# Mutating a minibinder against a Prevotellaceae starch synthase

The target was starch synthase from Prevotellaceae, possibly a single domain of it.

Target sequence: MTTDENGEEYADNGERAIFFARGVLETVKKLRWIPDVIVCQGWMGAVIPFYIKTAYHEEPSFANTKVVTSIFAEQMKNGLDDNFKKCVEFREATSELLASYNDKFDFRELGKMAIDFSDGVIAAEADSNATLMEYAKTKGIPTLDYAGEDFTEAYKAFLEQIAGE

Starting binder: MTPIEEFISLGGRVYDENGNEITSPEDIKKYDELFEKAKFITPEPYPSPDKIGIKLELDDLPIILELRNNI

Co-folded model of the target and the binder:
């Protein structure tokens, strides 16, 4: 969640996403799970793809795990602060790997990063961010558009497809 | 120890979809088996009073995990 109960954006949403990603990945690692696919939802999950493909790439839980980013309609009014690229650094996850992104990391850049490190991209809602979905398509990453009434079946079939790649 | 037993021994907590904590050996075994079979995980943040909570949907089954702060 990007905003508090009063609708004001948290000042530390970048740190929140980093902390969530580390928490999730350390939990899966400690439980010794080896999932076929991890689905990373929205901005809160956007750091997970980057970490799986870099800092956690050699961990047994994640060495063969596929990553899917799910894009929502959500927006972030203020973006992340200028320190995000430095704050995200962890082991092999270096800010140099993010040099191609704008220095100011806003919601759009965060979504682009998540997509770039993903094996597949899903539009989670009918009005999911079209700019990010188009970005995924231009990058040649497999995408699933929102399927409406058949979303559950299409969703599962897409995840099975990505797991088999 | 099983993976969930080890997680709990490190200070973790596991809750079912109704918010009931998983503590019995029988329930722990049940959830270790579910985790072993699951193919897809979908993490979500989950509010926790004293710790970091993570909701995981394992295929179609939501499970709540609570992490120690210093993990």
């Amino acid at each position: 969640m990007t905003t508090d109960e009063n609708g004001e954006e948290y000042a530390d949403n970048g740190e929140r996403a980093i902390f969530f990603a580390r928490g999730v990945l350390e939990t899966v690692k400690k439980l010794r799970w080896i999932p076929d696919v991890i689905v990373c939802q929205g901005w809160m999950g956007a750091v997970i793809p980057f970490y799986i493909k870099t800092a956690y790439h050699e961990e047994p839980s994640f060495a063969n795990t596929k990553v899917v980013t799910s894009i929502f309609a959500e927006q972030m009014k203020n973006g992340l602060d200028d320190n995000f690229k430095k704050c995200v650094e962890f082991r092999e996850a270096t800010s140099e790997l993010l040099a191609s992104y704008n220095d100011k990391f806003d919601f759009r850049e965060l979504g682009k990063m998540a997509i770039d490190f993903s094996d597949g991209v899903i539009a989670a809602e009918a009005d999911s961010n079209a700019t990010l979905m188009e970005y995924a398509k231009t990058k040649g990453i497999p995408t699933l558009d929102y399927a409406g009434e058949d979303f559950t079946e299409a969703y599962k079939a897409f995840l099975e497809q990505i797991a088999g790649e | 120890m099983t993976p969930i037993e080890e997680f709990i021994s490190l200070g973790g907590r596991v809750y079912d979809e109704n918010g009931n904590e998983i503590t019995s050996p029988e329930d722990i075994k049940k959830y270790d088996e579910l985790f072993e079979k699951a193919k897809f995980i979908t993490p979500e943040p989950y509010p926790s009073p004293d710790k970091i909570g993570i909701k995981l949907e394992l295929d179609d089954l939501p499970i709540i995990l609570e992490l120690r702060n210093n993990i």

All structures and binding effects described here were computed, and none was measured.

## Aspartate in place of Phe40, histidine in place of Ile52

Each mutant was compared with the template, the best design so far, initially the starting binder. The binder's Phe40 (strand 2) packed against the target's Val37, Leu159 and Glu160, and Ile52 (strand 3) against target Phe19.

Predicted affinity was far lower, and no reliable pose emerged. Both mutations put polar groups on largely nonpolar surfaces, so either could have been responsible.

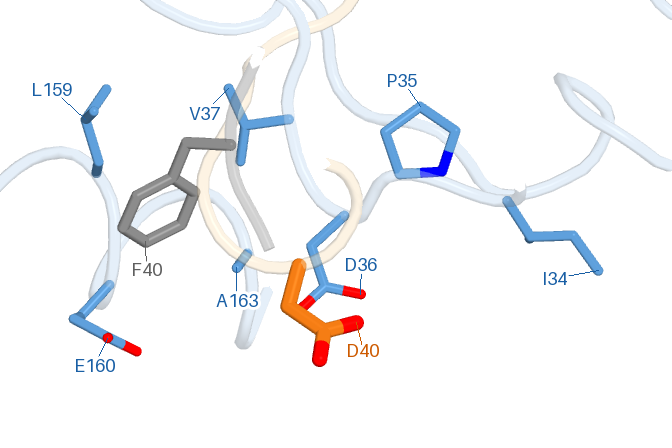
Aspartate in place of Phe40 is overlaid on the template's pose near target Val37, Leu159 and Glu160, with the old side chain gray, the new one orange and target residues blue. Throughout, dashed lines are the polar contacts of just the one model drawn; the text follows the consensus of the predictions, so the two can differ.

## Tyrosine in place of Phe35, asparagine in place of Ile52, serine in place of Leu67

Binder Phe35 (helix 2) rested on target Trp33, Ile52 on target Phe19, and Leu67 (strand 4) on target Gly23 and Thr27.

This mutant was predicted to impair binding severely and could not be placed with confidence. The combined loss of hydrophobic character probably mattered.

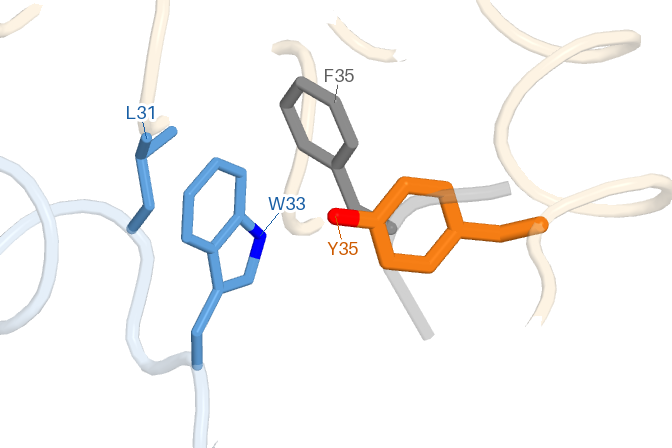
Tyrosine in place of Phe35 is overlaid on the template's pose beside target Leu31 and Trp33.

## Phenylalanine in place of Met1, glutamate in place of Ile41

The binder's terminal Met1 grazed target Arg32. Ile41 (strand 2) packed against the target's Pro35 and Ile38, while its backbone hydrogen-bonded to target Val37 and Val39.

The pair was expected to give a much weaker binder, with no dependable pose. Burying a charge beside the paired strands seemed the likelier cause, although it was not tested alone.

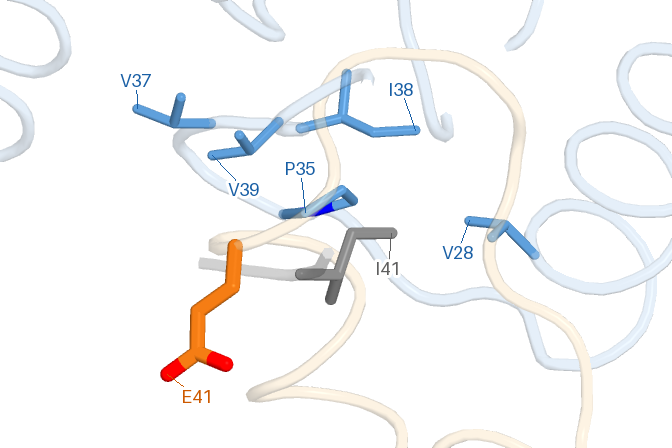
Glutamate in place of Ile41 is overlaid on the template's pose among target Pro35, Val37, Ile38 and Val39.

## Lysine in place of Glu44, asparagine in place of Ile54, isoleucine in place of Leu67

Binder Glu44 (strand 2) brushed target Phe20 and Gln41. Ile54 (strand 3) and Leu67 covered a target helix, at Gly23 and Val24 and at Gly23 and Thr27, respectively.

The mutant was inferior by the score, and its pose was uncertain. An amide at position 54 may have suited the nonpolar helix face poorly.

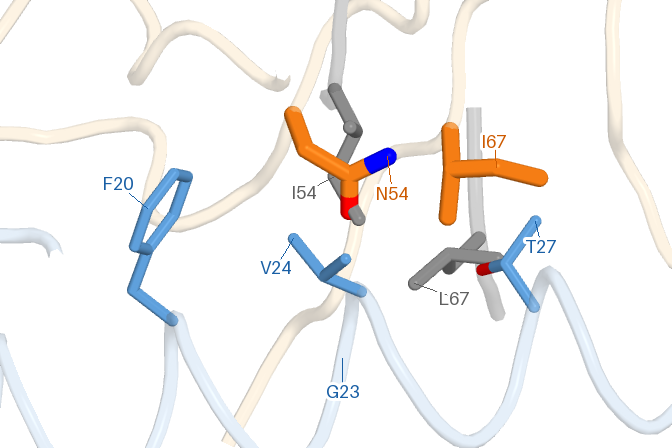
Asparagine in place of Ile54 and isoleucine in place of Leu67 appear with target Phe20, Gly23, Val24 and Thr27.

## Arginine in place of Phe40

The binder's Phe40 ring lay against target Val37, Leu159 and Glu160.

This mutation alone was predicted to destabilize the complex greatly, leaving no trustworthy pose. Although arginine could in principle pair with Glu160, the site apparently needed nonpolar packing more.

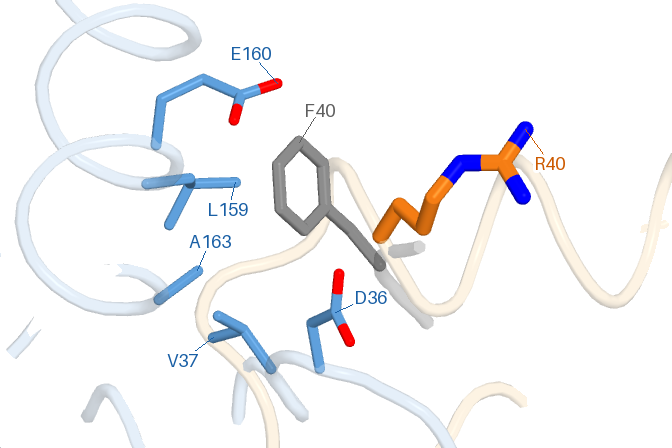
Arginine in place of Phe40 is overlaid on the template's pose near target Val37, Leu159 and Glu160.

## Arginine in place of Phe40, threonine in place of Ile41

These binder neighbors faced different target patches: Phe40 met Val37, Leu159 and Glu160, and Ile41 met Pro35 and Ile38 while pairing with the target strand.

Predicted affinity was much lower, again without a convincing pose. Arginine alone had done similar damage, so threonine's effect remained unknown.

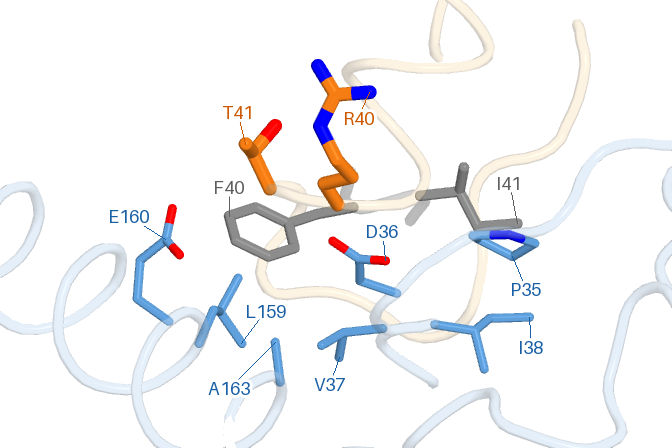
Threonine in place of Ile41 and arginine in place of Phe40 are overlaid on the template's pose near target Pro35, Val37, Ile38 and Leu159.

## Asparagine in place of Asp60

Asp60, in a binder loop, formed a salt bridge with target Lys156.

The mutation was predicted to improve binding, and Asn60 entered the template. It made no stable target contact, while binder Ile52 traded target Phe19 for Arg16. Exposed salt bridges often contribute little, but the contacts did not explain the gain.

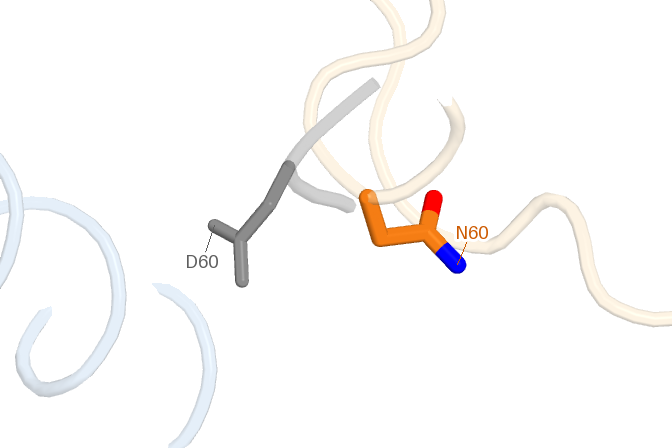
Asparagine in place of Asp60 appears with the old binder overlaid on the new pose and no target residue close enough to draw.

## Leucine in place of Ile52, leucine in place of Asp59

Binder Ile52 now packed against target Arg16 and Phe20, and the loop residue Asp59 had a backbone hydrogen bond with target Lys156.

By the score the mutant was far inferior, and no pose was credible. Changed branching at position 52 or a disturbed loop might have been the cause.

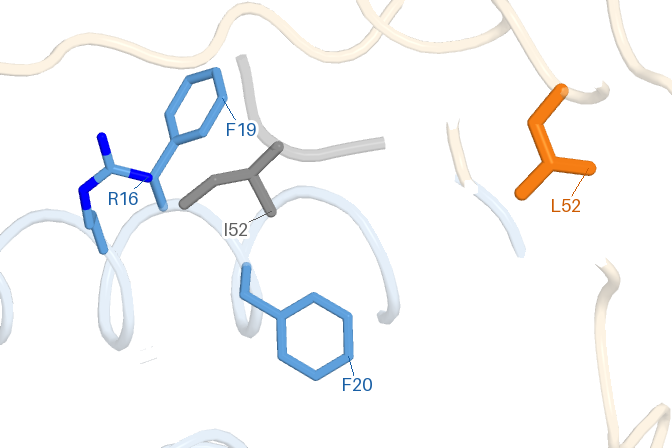
Leucine in place of Ile52 is overlaid on the template's pose beside target Arg16, Phe19 and Phe20.

## Methionine in place of Leu10, glycine in place of Pro43, valine in place of Ile52

Binder Leu10 (helix 1) leaned on target Lys30, Pro43 (strand 2) nestled among target Phe20, Val24 and Ile38, and Ile52 touched target Arg16 and Phe20.

A much weaker binder was expected, and its placement was unresolved. Glycine plausibly emptied a hydrophobic pocket and loosened the strand, though the other mutations may have contributed.

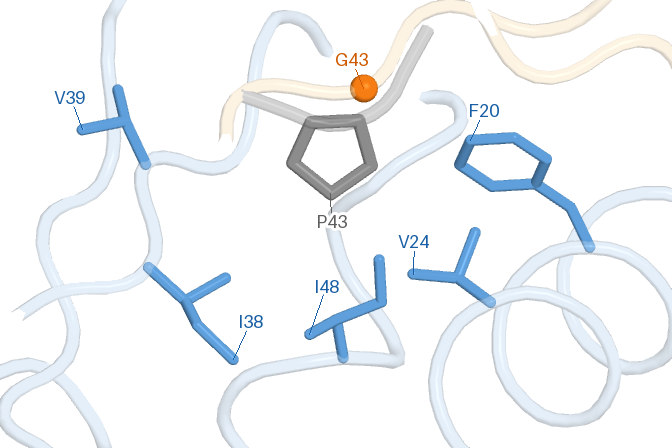
Glycine in place of Pro43 is shown with target Phe20, Val24, Ile38 and Ile48.

## Phenylalanine in place of Leu65

Leu65, in the binder's strand 4, had no lasting target contact.

Predicted affinity was lower. The new ring reached target Thr27 and Leu31, and binder Pro3 also gained Leu31, but Glu6 lost that contact and Ile52 lost target Arg16. The added bulk may have displaced existing packing.

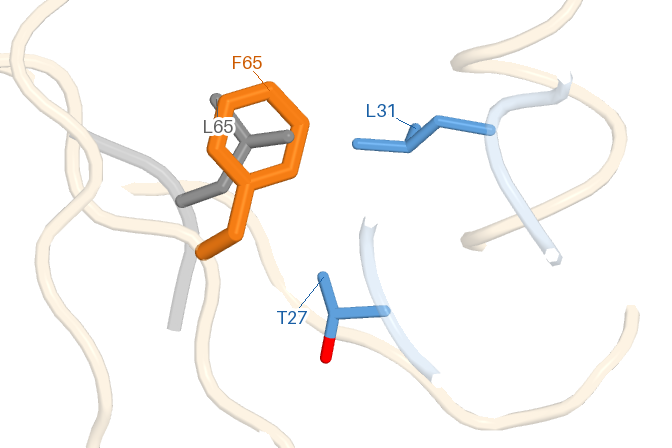
Phenylalanine in place of Leu65 appears beside target Thr27 and Leu31, with the old binder overlaid on the new pose.

## Tyrosine in place of Phe40, isoleucine in place of Glu44

Binder Phe40 contacted target Asp36, Val37, Leu159 and Glu160, whereas Glu44 only skimmed target Phe20 and Gln41.

Together the mutations were predicted to stabilize the complex, and both were kept. Tyr40 retained Val37 and Leu159, and Ile44 remained peripheral. Binder Pro43 gained target Ile48 and Pro49 gained target Arg16 and Phe19, while Ile52 and Ile54 lost some packing. Tyrosine preserved the aromatic ring and isoleucine favors strands, but neither could be credited separately.

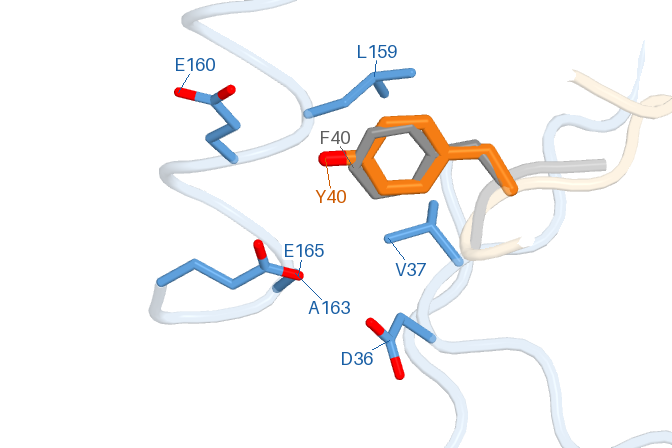
Tyrosine in place of Phe40 is shown with target Asp36, Val37, Leu159 and Glu160.

## Leucine in place of Ile41

Binder Ile41 packed against target Pro35 and Ile38, with backbone hydrogen bonds to target Val37 and Val39.

The swap was predicted to impair binding. Leucine kept the hydrogen bonds and Ile38 but exchanged Pro35 for Trp33. Binder Phe7 and Ile54 gained helix contacts, while Leu10 and Pro49 lost theirs, suggesting a less favorable seating in this template.

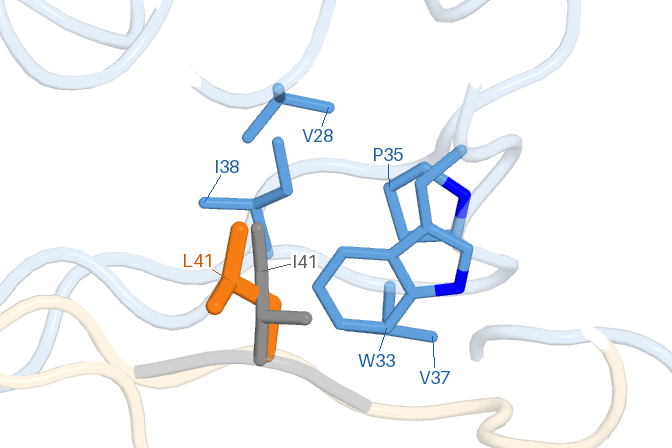
Leucine in place of Ile41 is shown among target Trp33, Pro35, Val37 and Ile38.

## Glycine in place of Ile44, alanine in place of Pro47, phenylalanine in place of Asn60

All these binder residues touched the target lightly: Ile44 at Phe20 and Gln41, loop residue Pro47 at Met1 and Arg16, and Asn60 at Lys156.

The mutant proved far inferior by the score. Phe60 packed against target Tyr155, Lys156 and Leu159, but Gly44 only grazed Phe20, Ala47 made no steady contact, and binder Leu10 and Pro49 lost packing. Added backbone flexibility may have outweighed the new aromatic contact.

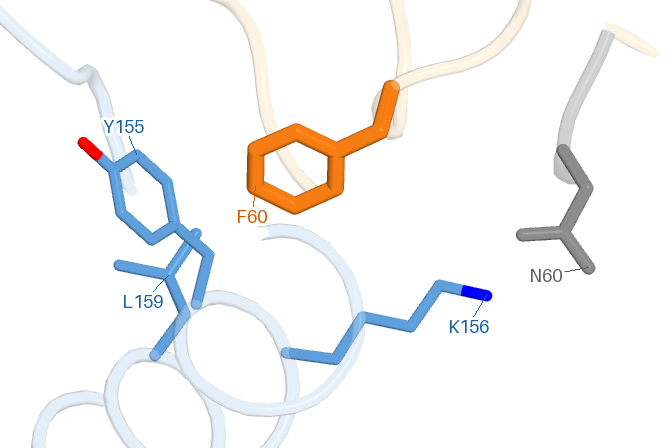
Phenylalanine in place of Asn60 appears near target Tyr155, Lys156 and Leu159, with the old binder overlaid on the new pose.

## Leucine in place of Ile41, glutamate in place of Pro47, leucine in place of Ile54

Binder Ile41 sat on target Pro35 and Ile38 along the paired strands, Pro47 brushed target Met1 and Arg16, and Ile54 now rested on target Trp33.

Predicted affinity was higher, and this mutant became the template. Leu41 kept isoleucine's contacts, Leu54 packed on target Val24, and Glu47 packed on target Met1 and made a backbone hydrogen bond with Arg16. Binder Pro49 added target Phe20, and Asn60 hydrogen-bonded to target Lys156. Since Leu41 alone had been unfavorable, the gain probably depended on one or both accompanying mutations.

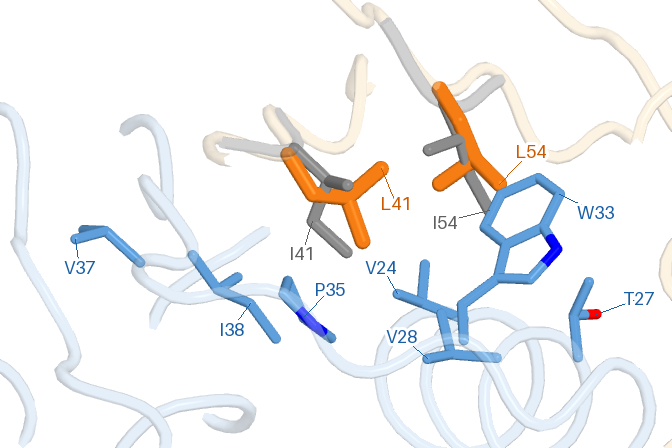
Leucine in place of Ile41 and leucine in place of Ile54 are shown with target Val24, Trp33, Pro35 and Ile38.

## Phenylalanine in place of Leu67, lysine in place of Asn70

Binder Leu67 only just reached target Thr27, and Asn70, near the chain's end, had no persistent contact.

The pair was predicted to destabilize the complex substantially. Phe67 packed on Thr27 and Lys70 stayed free, but the binder's Glu6, Phe7 and Leu10 lost packing on target Leu31 or Trp33. The ring may have nudged helix 1 aside.

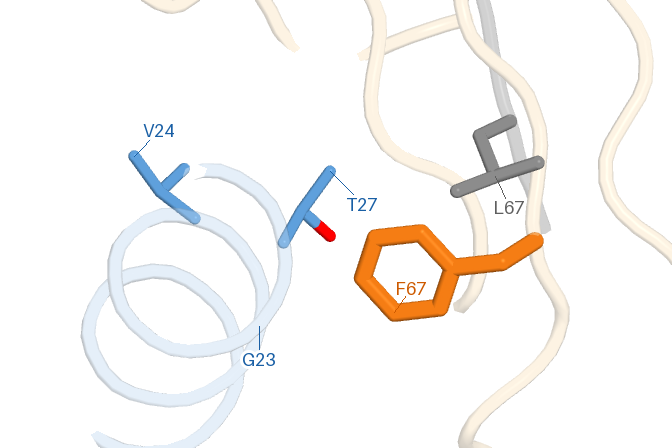
Phenylalanine in place of Leu67 is shown against target Gly23, Val24 and Thr27.

## Lysine in place of Glu36, aspartate in place of Pro49, phenylalanine in place of Leu67

Binder Glu36 (helix 2) had no steady target contact, loop residue Pro49 packed on target Arg16, Phe19 and Phe20, and Leu67 grazed target Thr27.

This combination was expected to bind far more weakly. Lys36 stayed free and Phe67 met Thr27, while Asp49 merely brushed Arg16. Binder Glu47 and Asn60 lost their hydrogen bonds, and Leu10 lost target Leu31. A carboxylate was probably a poor partner for the target's aromatic rings.

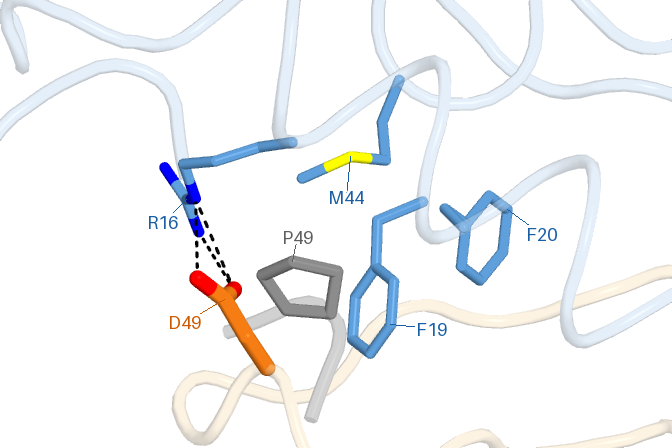
Aspartate in place of Pro49 is shown near target Arg16, Phe19 and Phe20.

## Lysine in place of Glu36

Binder Glu36, in helix 2, did not consistently touch the target.

On its own, the charge reversal gave lower predicted affinity. Lys36 made no contact either, yet helix 1 shifted its packing from target Leu31 and Trp33 toward Thr27 and Lys30, and Asn60 lost its hydrogen bond. The effect was presumably indirect.

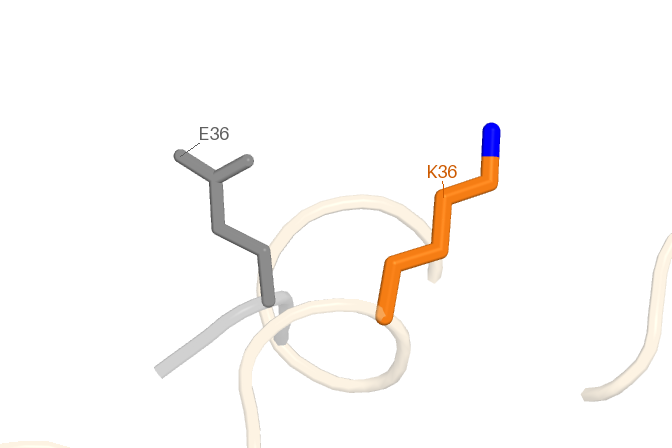
Lysine in place of Glu36 is shown with no target residue close enough to draw.

## Leucine in place of Ile4, phenylalanine in place of Leu67

Binder Ile4 (helix 1) lacked a stable target contact, and Leu67 lightly touched target Thr27.

Binding was predicted to be impaired. Leu4 remained uninvolved and Phe67 packed on Thr27, while binder Phe7 lost target Trp33 and Leu10 lost target Leu31. Every mutant carrying Phe67 had fared worse, although none isolated it.

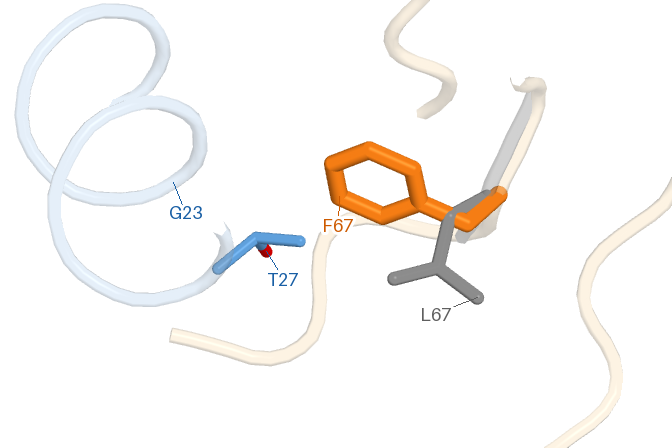
Phenylalanine in place of Leu67 appears beside target Gly23 and Thr27.

## Valine in place of Ile52, phenylalanine in place of Glu57

In the binder's strand 3, Ile52 now covered target Gly23 and Val24, and Glu57 formed a salt bridge with target Lys156.

Predicted affinity came out far lower. Val52 packed on target Phe20 and Val24, but Phe57 found no partner. Binder Phe7 and Leu10 again lost packing, and Glu47 lost its hydrogen bond. The missing salt bridge and the smaller side chain at position 52 were both plausible causes.

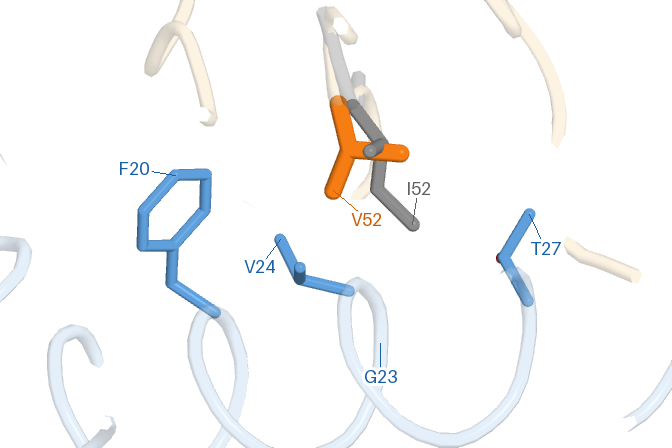
Valine in place of Ile52 is shown with target Phe20, Gly23, Val24 and Thr27.

## The final design and the target's preferences

The best design carried Tyr40, Leu41, Ile44, Glu47, Leu54 and Asn60. It was far superior to the starting binder by the score, with a confidently predicted interface.

Final binder: MTPIEEFISLGGRVYDENGNEITSPEDIKKYDELFEKAKYLTPIPYESPDKIGLKLELDNLPIILELRNNI

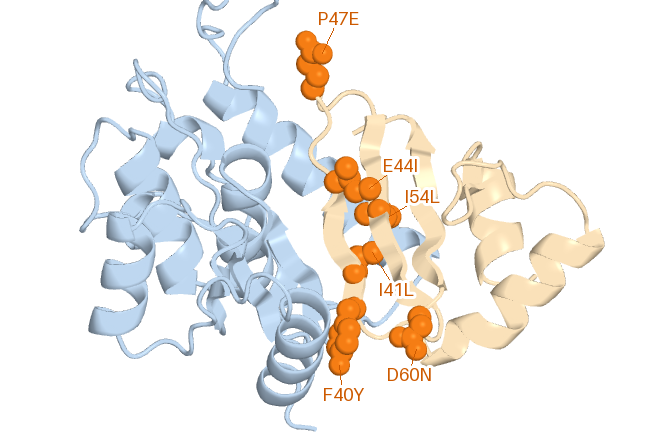
The whole final complex is shown with the target pale blue, the binder pale orange and side chains that differ from the start as orange spheres.

The predictions favored a binder strand paired with the target's Asp36 to Val39 through the backbones of binder residues 39 and 41. That strand did best with an aromatic ring at position 40 against target Val37 and Leu159, a branched aliphatic side chain at 41 against Pro35 and Ile38, and proline at 43 among Phe20, Val24, Ile38 and Ile48.

Nonpolar cover was also favored along the target helix and the following loop: binder Pro49 on Phe19 and Phe20, Ile52 and Leu54 on Val24, Phe7 and Leu10 on Leu31, and Phe7, Phe35, Leu56 and Leu65 on Trp33. At the rim, binder Glu6, Lys39 and Glu57 paired with target Arg32, Glu165 and Lys156, and Glu47 and Asn60 added hydrogen bonds.

The predictions argued against arginine at 40, phenylalanine at 65 and lysine at 36, each tested alone. Evidence from combined mutations also discouraged charged or polar residues at 41, 49, 52 and 54, glycine in strand 2, any replacement tried for Ile52, and phenylalanine at 67. A new contact was rarely predicted to help when it came at the cost of established packing.